Mutating a nanobody against an Algoriphagus DUF2141 protein

The target, a DUF2141 domain-containing protein from Algoriphagus: MKFILITLLAAVLSLKDSPQTLVNLNVLNIKANKGIIQVLIFKSQDGFPEDIDKAVKSLSIPVKNFSASVVIEDLSPGKYAVSLFHDEDGDGKLKKNSVGLPIERYGFSNNPTLFFGPPSFSKCAFSVGSSPVLIEISLK

The starting nanobody: QVQLVESGGGLVQPGRSLRLSCAASGYTFEINWMAWYRQAPGKQRELVASIVTEDNTYYADSVKGRFTISRDNGKNTVYLQMNSLKPEDTAVYYCNVALRRYWGQGTQVTVSS

Residues are numbered sequentially along each chain, not by an antibody scheme. All structures and binding outcomes here are computed, and none has been measured.

The site on the target spans strand residues I36, Q38, V56 to S58, S60 and P62, a helical turn at I52 and D53, and loop residues G35, A55, V63, K64 and D89 to G92. At the start, the nanobody's CDR1 reaches Q38 and the loop around G90, its CDR2 spans that loop and the patch around I36, and its CDR3 lies against I52 and S58. Each step mutates the parent, meaning the best design so far, and is compared with it.

Step 1. N32→I and W33→D alter CDR1, where N32 grazes the target's S60 and W33 rests on its Q38, G90, D91 and G92. Predicted affinity decreases sharply, and the starting design remains the parent. No reliable pose emerges. A likely cause is the replacement of a broad ring with a small acid beside the target's acidic D91.

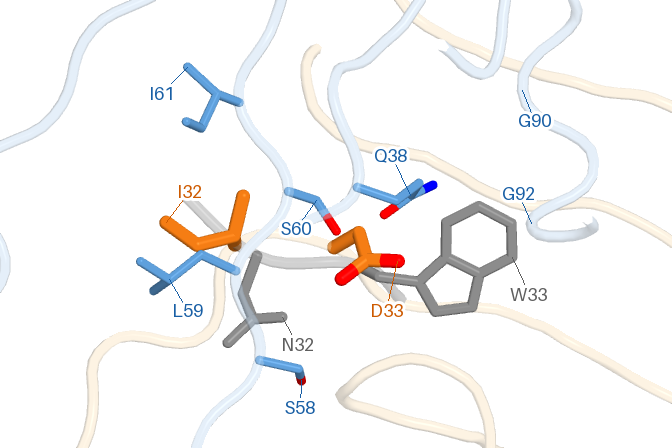
W33→D and N32→I on the parent's pose near target Q38, S60, G90 and G92, with old side chains gray, new ones orange and target residues blue. These views use one predicted model apiece and draw its polar contacts as dashes; a bond that most other predictions lack is treated as absent in the text.

Step 2. The mutations are T53→Y, Y58→N and R101→E. T53 brushes target P62, Y58 covers G90 and D91, and R101 lies along I52, K57 and S58 while hydrogen bonding to the A55 backbone. The result is a large predicted loss. The complex cannot be modelled with confidence, perhaps because two substantial contacts are disturbed at once.

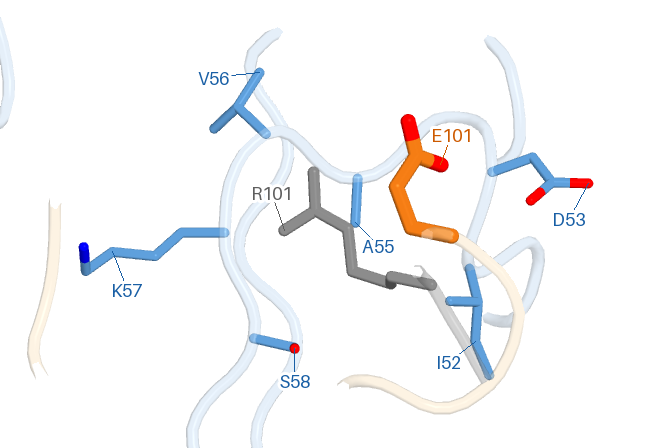
R101→E on the parent's pose, with target I52, D53, A55, K57 and S58.

Step 3. A98→L, L99→M and R100→S rewrite much of CDR3. The A98 backbone hydrogen bonds to target S58, L99 sits against Q38, I52 and G92, and R100 touches I52 and bonds to the G92 backbone. The trio is predicted to be very harmful. With no dependable pose, one can only suspect that three adjacent changes spoil the fit of this short loop.

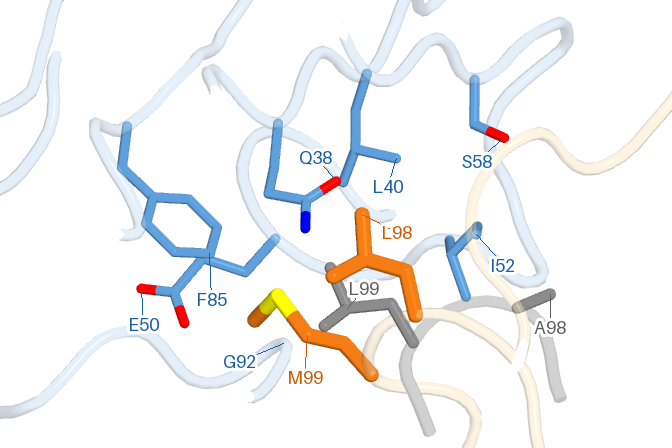
L99→M and A98→L among target Q38, L40, I52, S58 and G92.

Step 4. I31→R, S50→N and L99→F touch all three CDRs. I31 has no stable contact, S50 hydrogen bonds to the target's G90 backbone, and L99 meets Q38, I52 and G92. By the score, the variant is far inferior, and its placement is uncertain. Asparagine may be too long to keep the serine's bond, or the rigid phenyl ring may fit poorly where leucine sat.

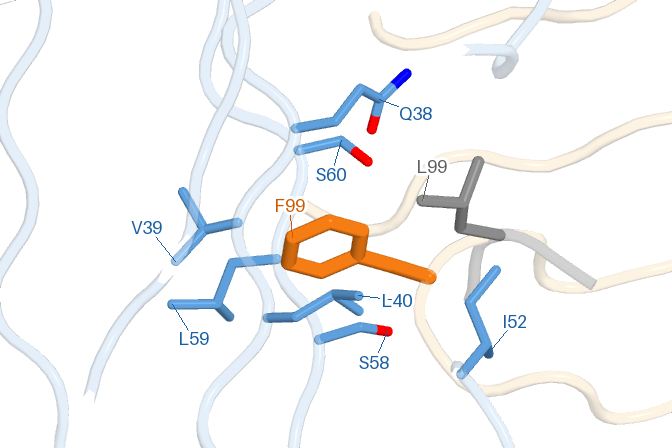
L99→F on the parent's pose, with target Q38, L40, I52 and S58.

Step 5. N32→W and T53→P replace residues that only skim target S60 and P62, respectively, while L99→W enlarges the side chain against Q38, I52 and G92. Predicted affinity falls steeply. No convincing pose is found. Two bulky indoles could crowd the interface, and proline could distort the CDR2 backbone.

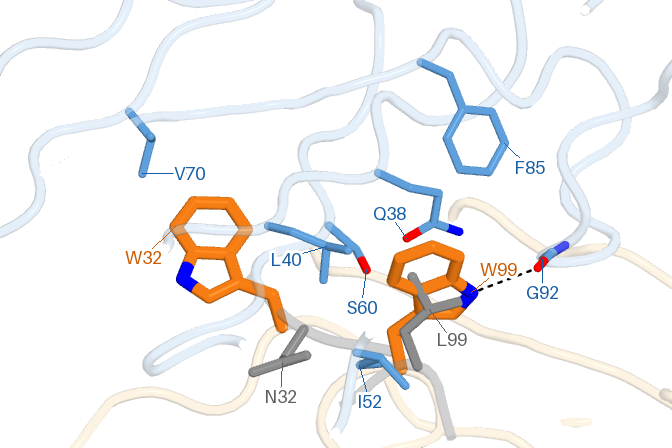
L99→W and N32→W near target Q38, I52, S60 and G92.

Step 6. W33→R removes the ring on target Q38 and G90 to G92, and R101→K shortens the side chain along I52, K57 and S58. This pair gives a predicted loss. R33 touches only S60. K101 keeps I52 and the bond to the A55 backbone but gives up K57 and S58, while the nanobody's N56 picks up P62. The likely problem is lost coverage, since glycine-rich loops expose flat backbone that an aromatic ring covers well.

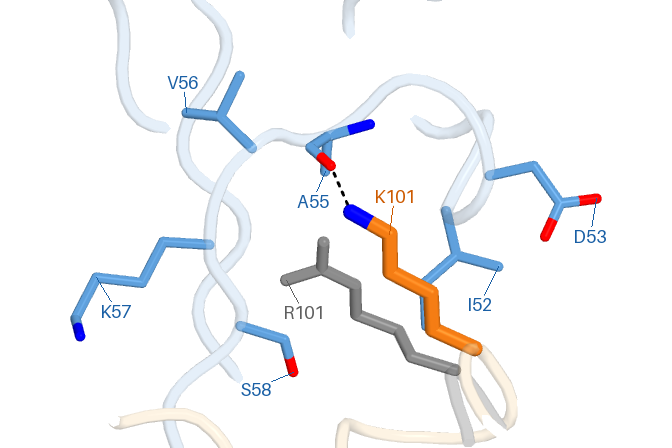
R101→K beside target I52, A55, K57 and S58.

Step 7. N32→H changes a marginal contact with target S60, and Y58→W enlarges the ring over G90 and D91. A large predicted loss follows, with no trustworthy pose. Both positions end up aromatic, so adding ring surface is evidently not enough, although either mutation could be responsible.

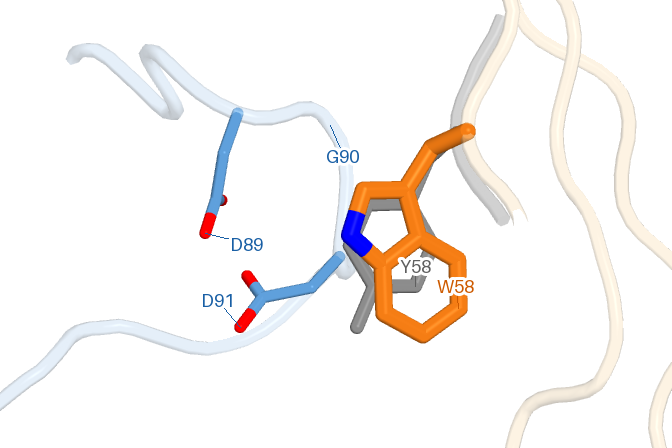
Y58→W next to target D89, G90 and D91.

Step 8. Here the mutations are I31→F, W33→N and A98→N. I31 makes no lasting contact, W33 covers target Q38 and G90 to G92, and A98 bonds to S58 through its backbone. Predicted affinity decreases greatly. The model settles on no clear pose. As in step 1, a small polar residue probably cannot cover what W33 does.

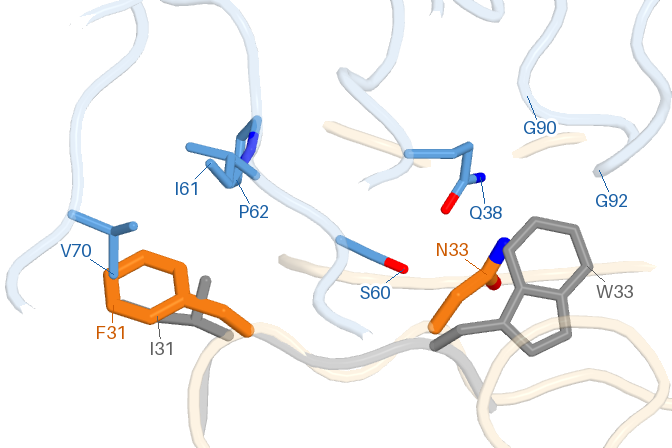
W33→N and I31→F near target Q38, S60, P62, G90 and G92.

Step 9. I31→L, W33→Y and A98→I revisit those positions: the unengaged I31, the ring on target Q38 and G90 to G92, and the backbone link to S58. The set is predicted to be harmless but no real improvement, so the parent stays.

The pose shifts. Y33 lies on target I36 and G90 to G92, hydrogen bonding to the backbones of G90 and G92. I98 reaches Q38, L40, I52 and G92, and L31 grazes I52 and S58. The nanobody's Q1 and V2 now meet target D53, and its Y37 bonds to the D91 backbone. In exchange, Y58 leaves G90 and D91, and L99 leaves Q38. Gains and losses seem to cancel, and the result suggests that another aromatic can serve at position 33.

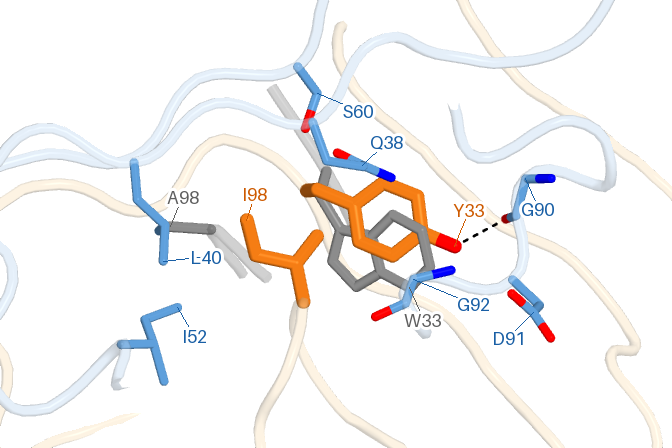
W33→Y and A98→I with target Q38, L40, I52 and G90 to G92.

Step 10. N32→S, W33→L and V52→W change a light touch on target S60, the ring over Q38 and G90 to G92, and a compact contact with I36 and P62. The variant is far inferior by the score and has no reliable pose. Leucine is hydrophobic but lacks a flat face, and tryptophan may overfill the space that valine occupies.

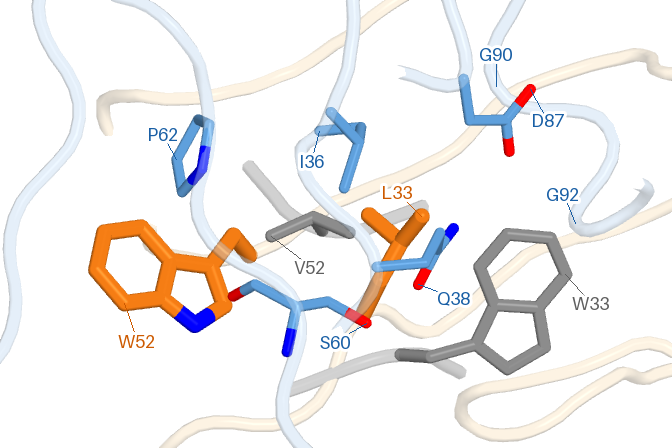
W33→L and V52→W near target I36, Q38, P62, G90 and G92.

Step 11. Y58→N takes the ring off target G90 and D91, and L99→I moves the branch point of the side chain against Q38, I52 and G92. Together they are predicted to be harmful. N58 retains only G90, and I99 keeps Q38 and G92 but no longer reaches I52. Each loses a partner, so both may contribute. Even an isomer of leucine can miss a hydrophobic contact.

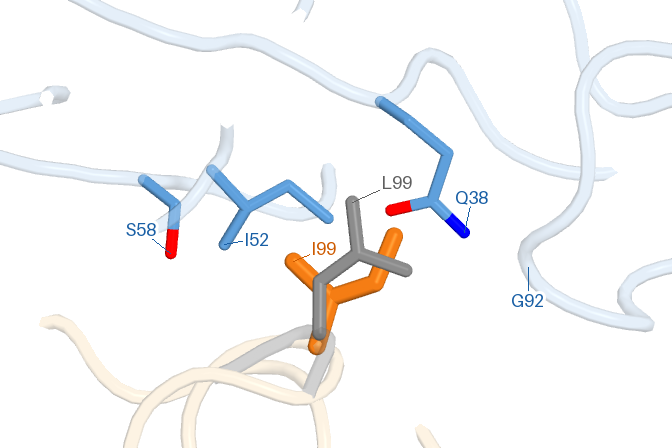
L99→I with target Q38, I52, S58 and G92.

Step 12. I31→G removes a side chain with no stable contact. N56→Y replaces a residue that touches target I36 and hydrogen bonds to the G35 backbone. Predicted affinity increases, and this variant becomes the parent. Y56 spreads across G35, I36, P62 and K64 and hydrogen bonds to the V63 backbone, while G31 just brushes S60. Tyrosine plausibly suits this patch because its ring covers nonpolar surface while its hydroxyl can reach exposed backbone. The contacts point to Y56, though a contribution from G31 cannot be excluded.

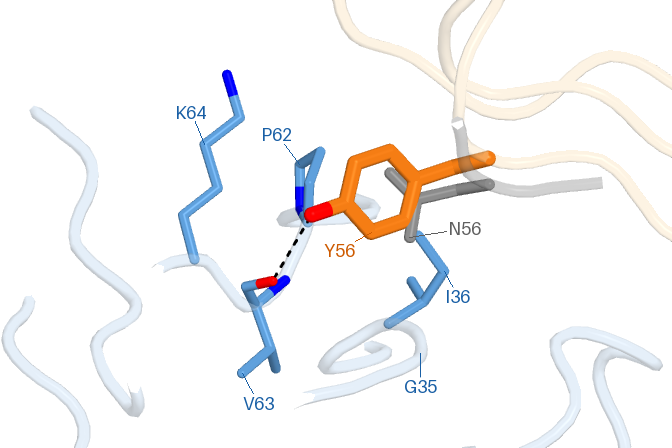
N56→Y against target G35, I36, P62, V63 and K64.

Step 13. The mutations are T53→I, Y56→H and L99→K. T53 skims target P62, Y56 covers the patch around I36 and bonds to V63, and L99 contacts Q38, I52 and G92. They bring a large predicted loss, and no pose is modelled confidently. Histidine may fall short of the V63 backbone, and lysine would put a charge against the nonpolar I52.

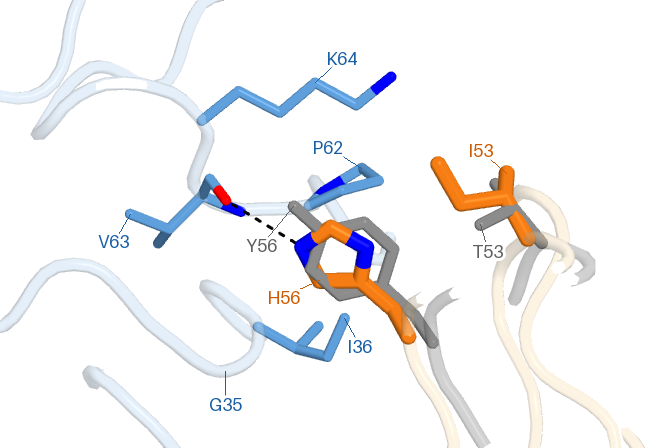
Y56→H and T53→I near target G35, I36, P62, V63 and K64.

Step 14. Y58→F, L99→I and R101→K are all chemically conservative. Y58 lies on target G90 and D91, and L99 on Q38, I52 and G92. In this parent, R101 contacts I52, V56 and K57 and bonds to the A55 backbone. Predicted affinity drops sharply.

The nanobody shifts, carrying F58 over to target G35 and I36. I99 again misses I52, and K101 keeps only I52. W33 gains I36 and S60, and Y56 bonds to the G35 backbone, but the hydrogen bonds from S50 to G90 and from A98 to S58 disappear. Several small changes apparently add up to a poorer seating.

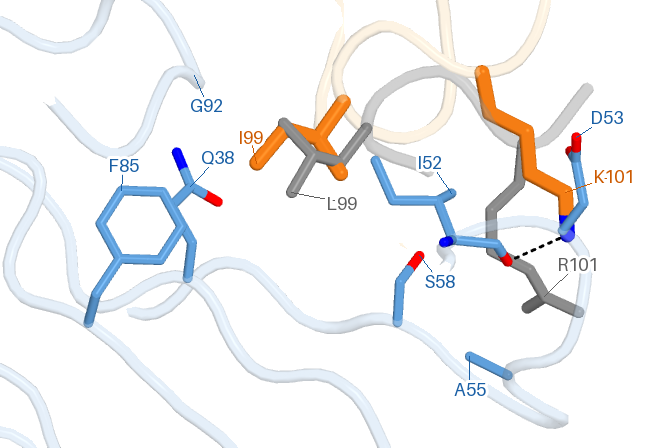
R101→K and L99→I with target Q38, I52, A55, S58 and G92.

Step 15. Y27→G, Y56→R and L99→F replace a faint contact with target S58, the ring across G35, I36, P62 and K64, and the leucine against Q38, I52 and G92. The combination is predicted to be very harmful, leaving no credible pose. Arginine may be a poor match for a largely nonpolar patch bordered by the positive K64, and F99 was also part of the loss in step 4.

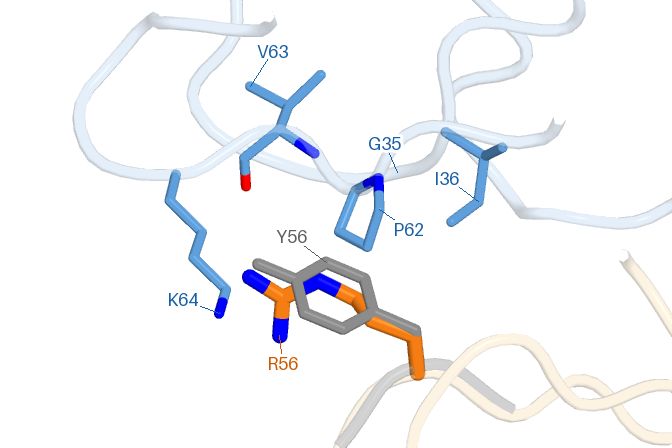
Y56→R on the parent's pose, with target G35, I36, P62, V63 and K64.

Step 16. R100→G and R101→I remove both CDR3 arginines. R100 touches target I52 and bonds to the G92 backbone, while R101 lies along I52, V56 and K57 and bonds to the A55 backbone. By the score, the variant is inferior. G100 only grazes I52, and I101 contacts S58 alone. W33 regains Q38 and the L99 backbone bonds to S58, but these seem not to repay the lost arginine contacts.

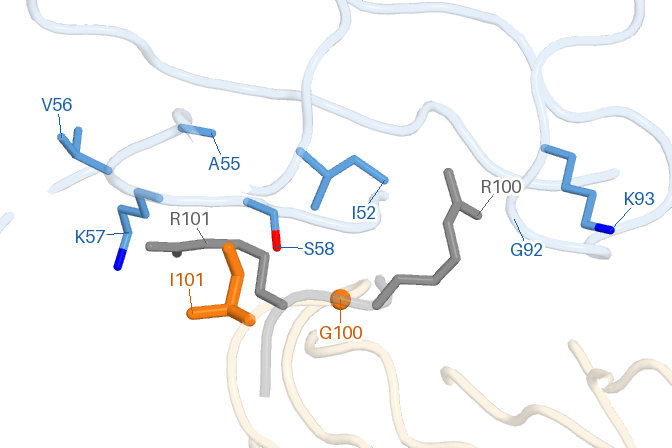
R101→I and R100→G with target I52, A55, K57, S58 and G92.

Step 17. E30→S, at a CDR1 residue with no stable target contact, accompanies the same R100→G and R101→I, which again give up the arginine contacts around I52, A55 and G92. The result is a predicted gain, and all three pass into the new parent.

I101 now rests on target A55, K57 and S58, and G100 brushes I52 and D53. W33 again reaches Q38, and the backbone bond to S58 passes from A98 to L99. Since only E30→S separates this variant from step 16, it makes the difference in this background. Yet S30 has no stable contact either, so the contacts do not explain why. An indirect effect on loop shape or overall charge is possible.

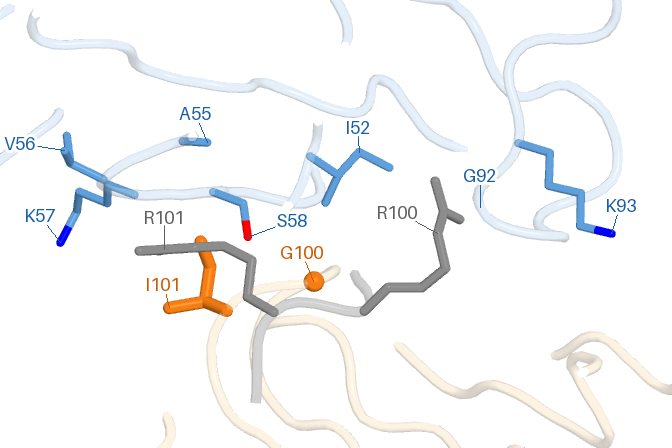
R101→I and R100→G beside target I52, A55, V56, K57 and S58.

Step 18. The mutations are G31→R, Y56→R and I101→H. G31 skims target S60, Y56 covers G35, I36 and P62 and bonds to V63, and I101 lies on A55, K57 and S58. Predicted affinity decreases heavily, and the parent is kept. No reliable pose appears. Losing Y56 is again a suspect, as is putting a polar ring in place of I101.

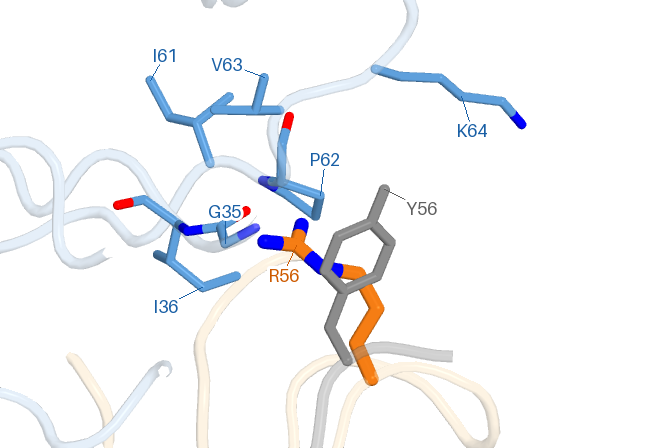
Y56→R on the parent's pose, near target G35, I36, P62, V63 and K64.

The best design is that of step 17, carrying E30→S, I31→G, N56→Y, R100→G and R101→I. It is far superior to the start by the score, although confidence in its predicted interface is only moderate.

Its sequence: QVQLVESGGGLVQPGRSLRLSCAASGYTFSGNWMAWYRQAPGKQRELVASIVTEDYTYYADSVKGRFTISRDNGKNTVYLQMNSLKPEDTAVYYCNVALGIYWGQGTQVTVSS

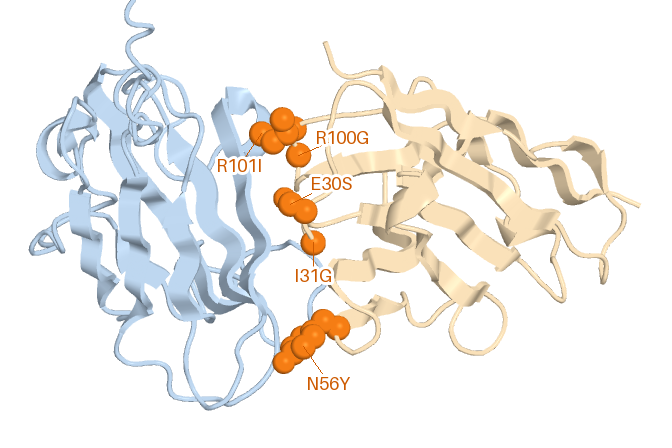
The final complex, with the target pale blue, the nanobody pale orange and side chains that differ from the start as orange spheres.

For this target, the predictions favor a binder that covers three neighboring surfaces. Over the target's G90 to G92 loop, they favor an aromatic at binder position 33 and tyrosine at 58, supported by S50 bonding to the G90 backbone and framework L47 against D91. On the target's G35, I36 and P62, they favor a compact V52 and a tyrosine at 56 that also bonds to the V63 backbone. In CDR3, they favor leucine at 99, touching target Q38, I52 and G92 with its backbone bonded to S58, and isoleucine at 101 against A55, K57 and S58. The G100 and I101 pairing is favored only alongside S30.

The predictions disfavor nonaromatic residues at 33, arginine or histidine at 56, and every replacement tried at 58 and 99, even conservative ones. Because these mutations were always tested with others, the advice is firmer for the combinations than for any single residue.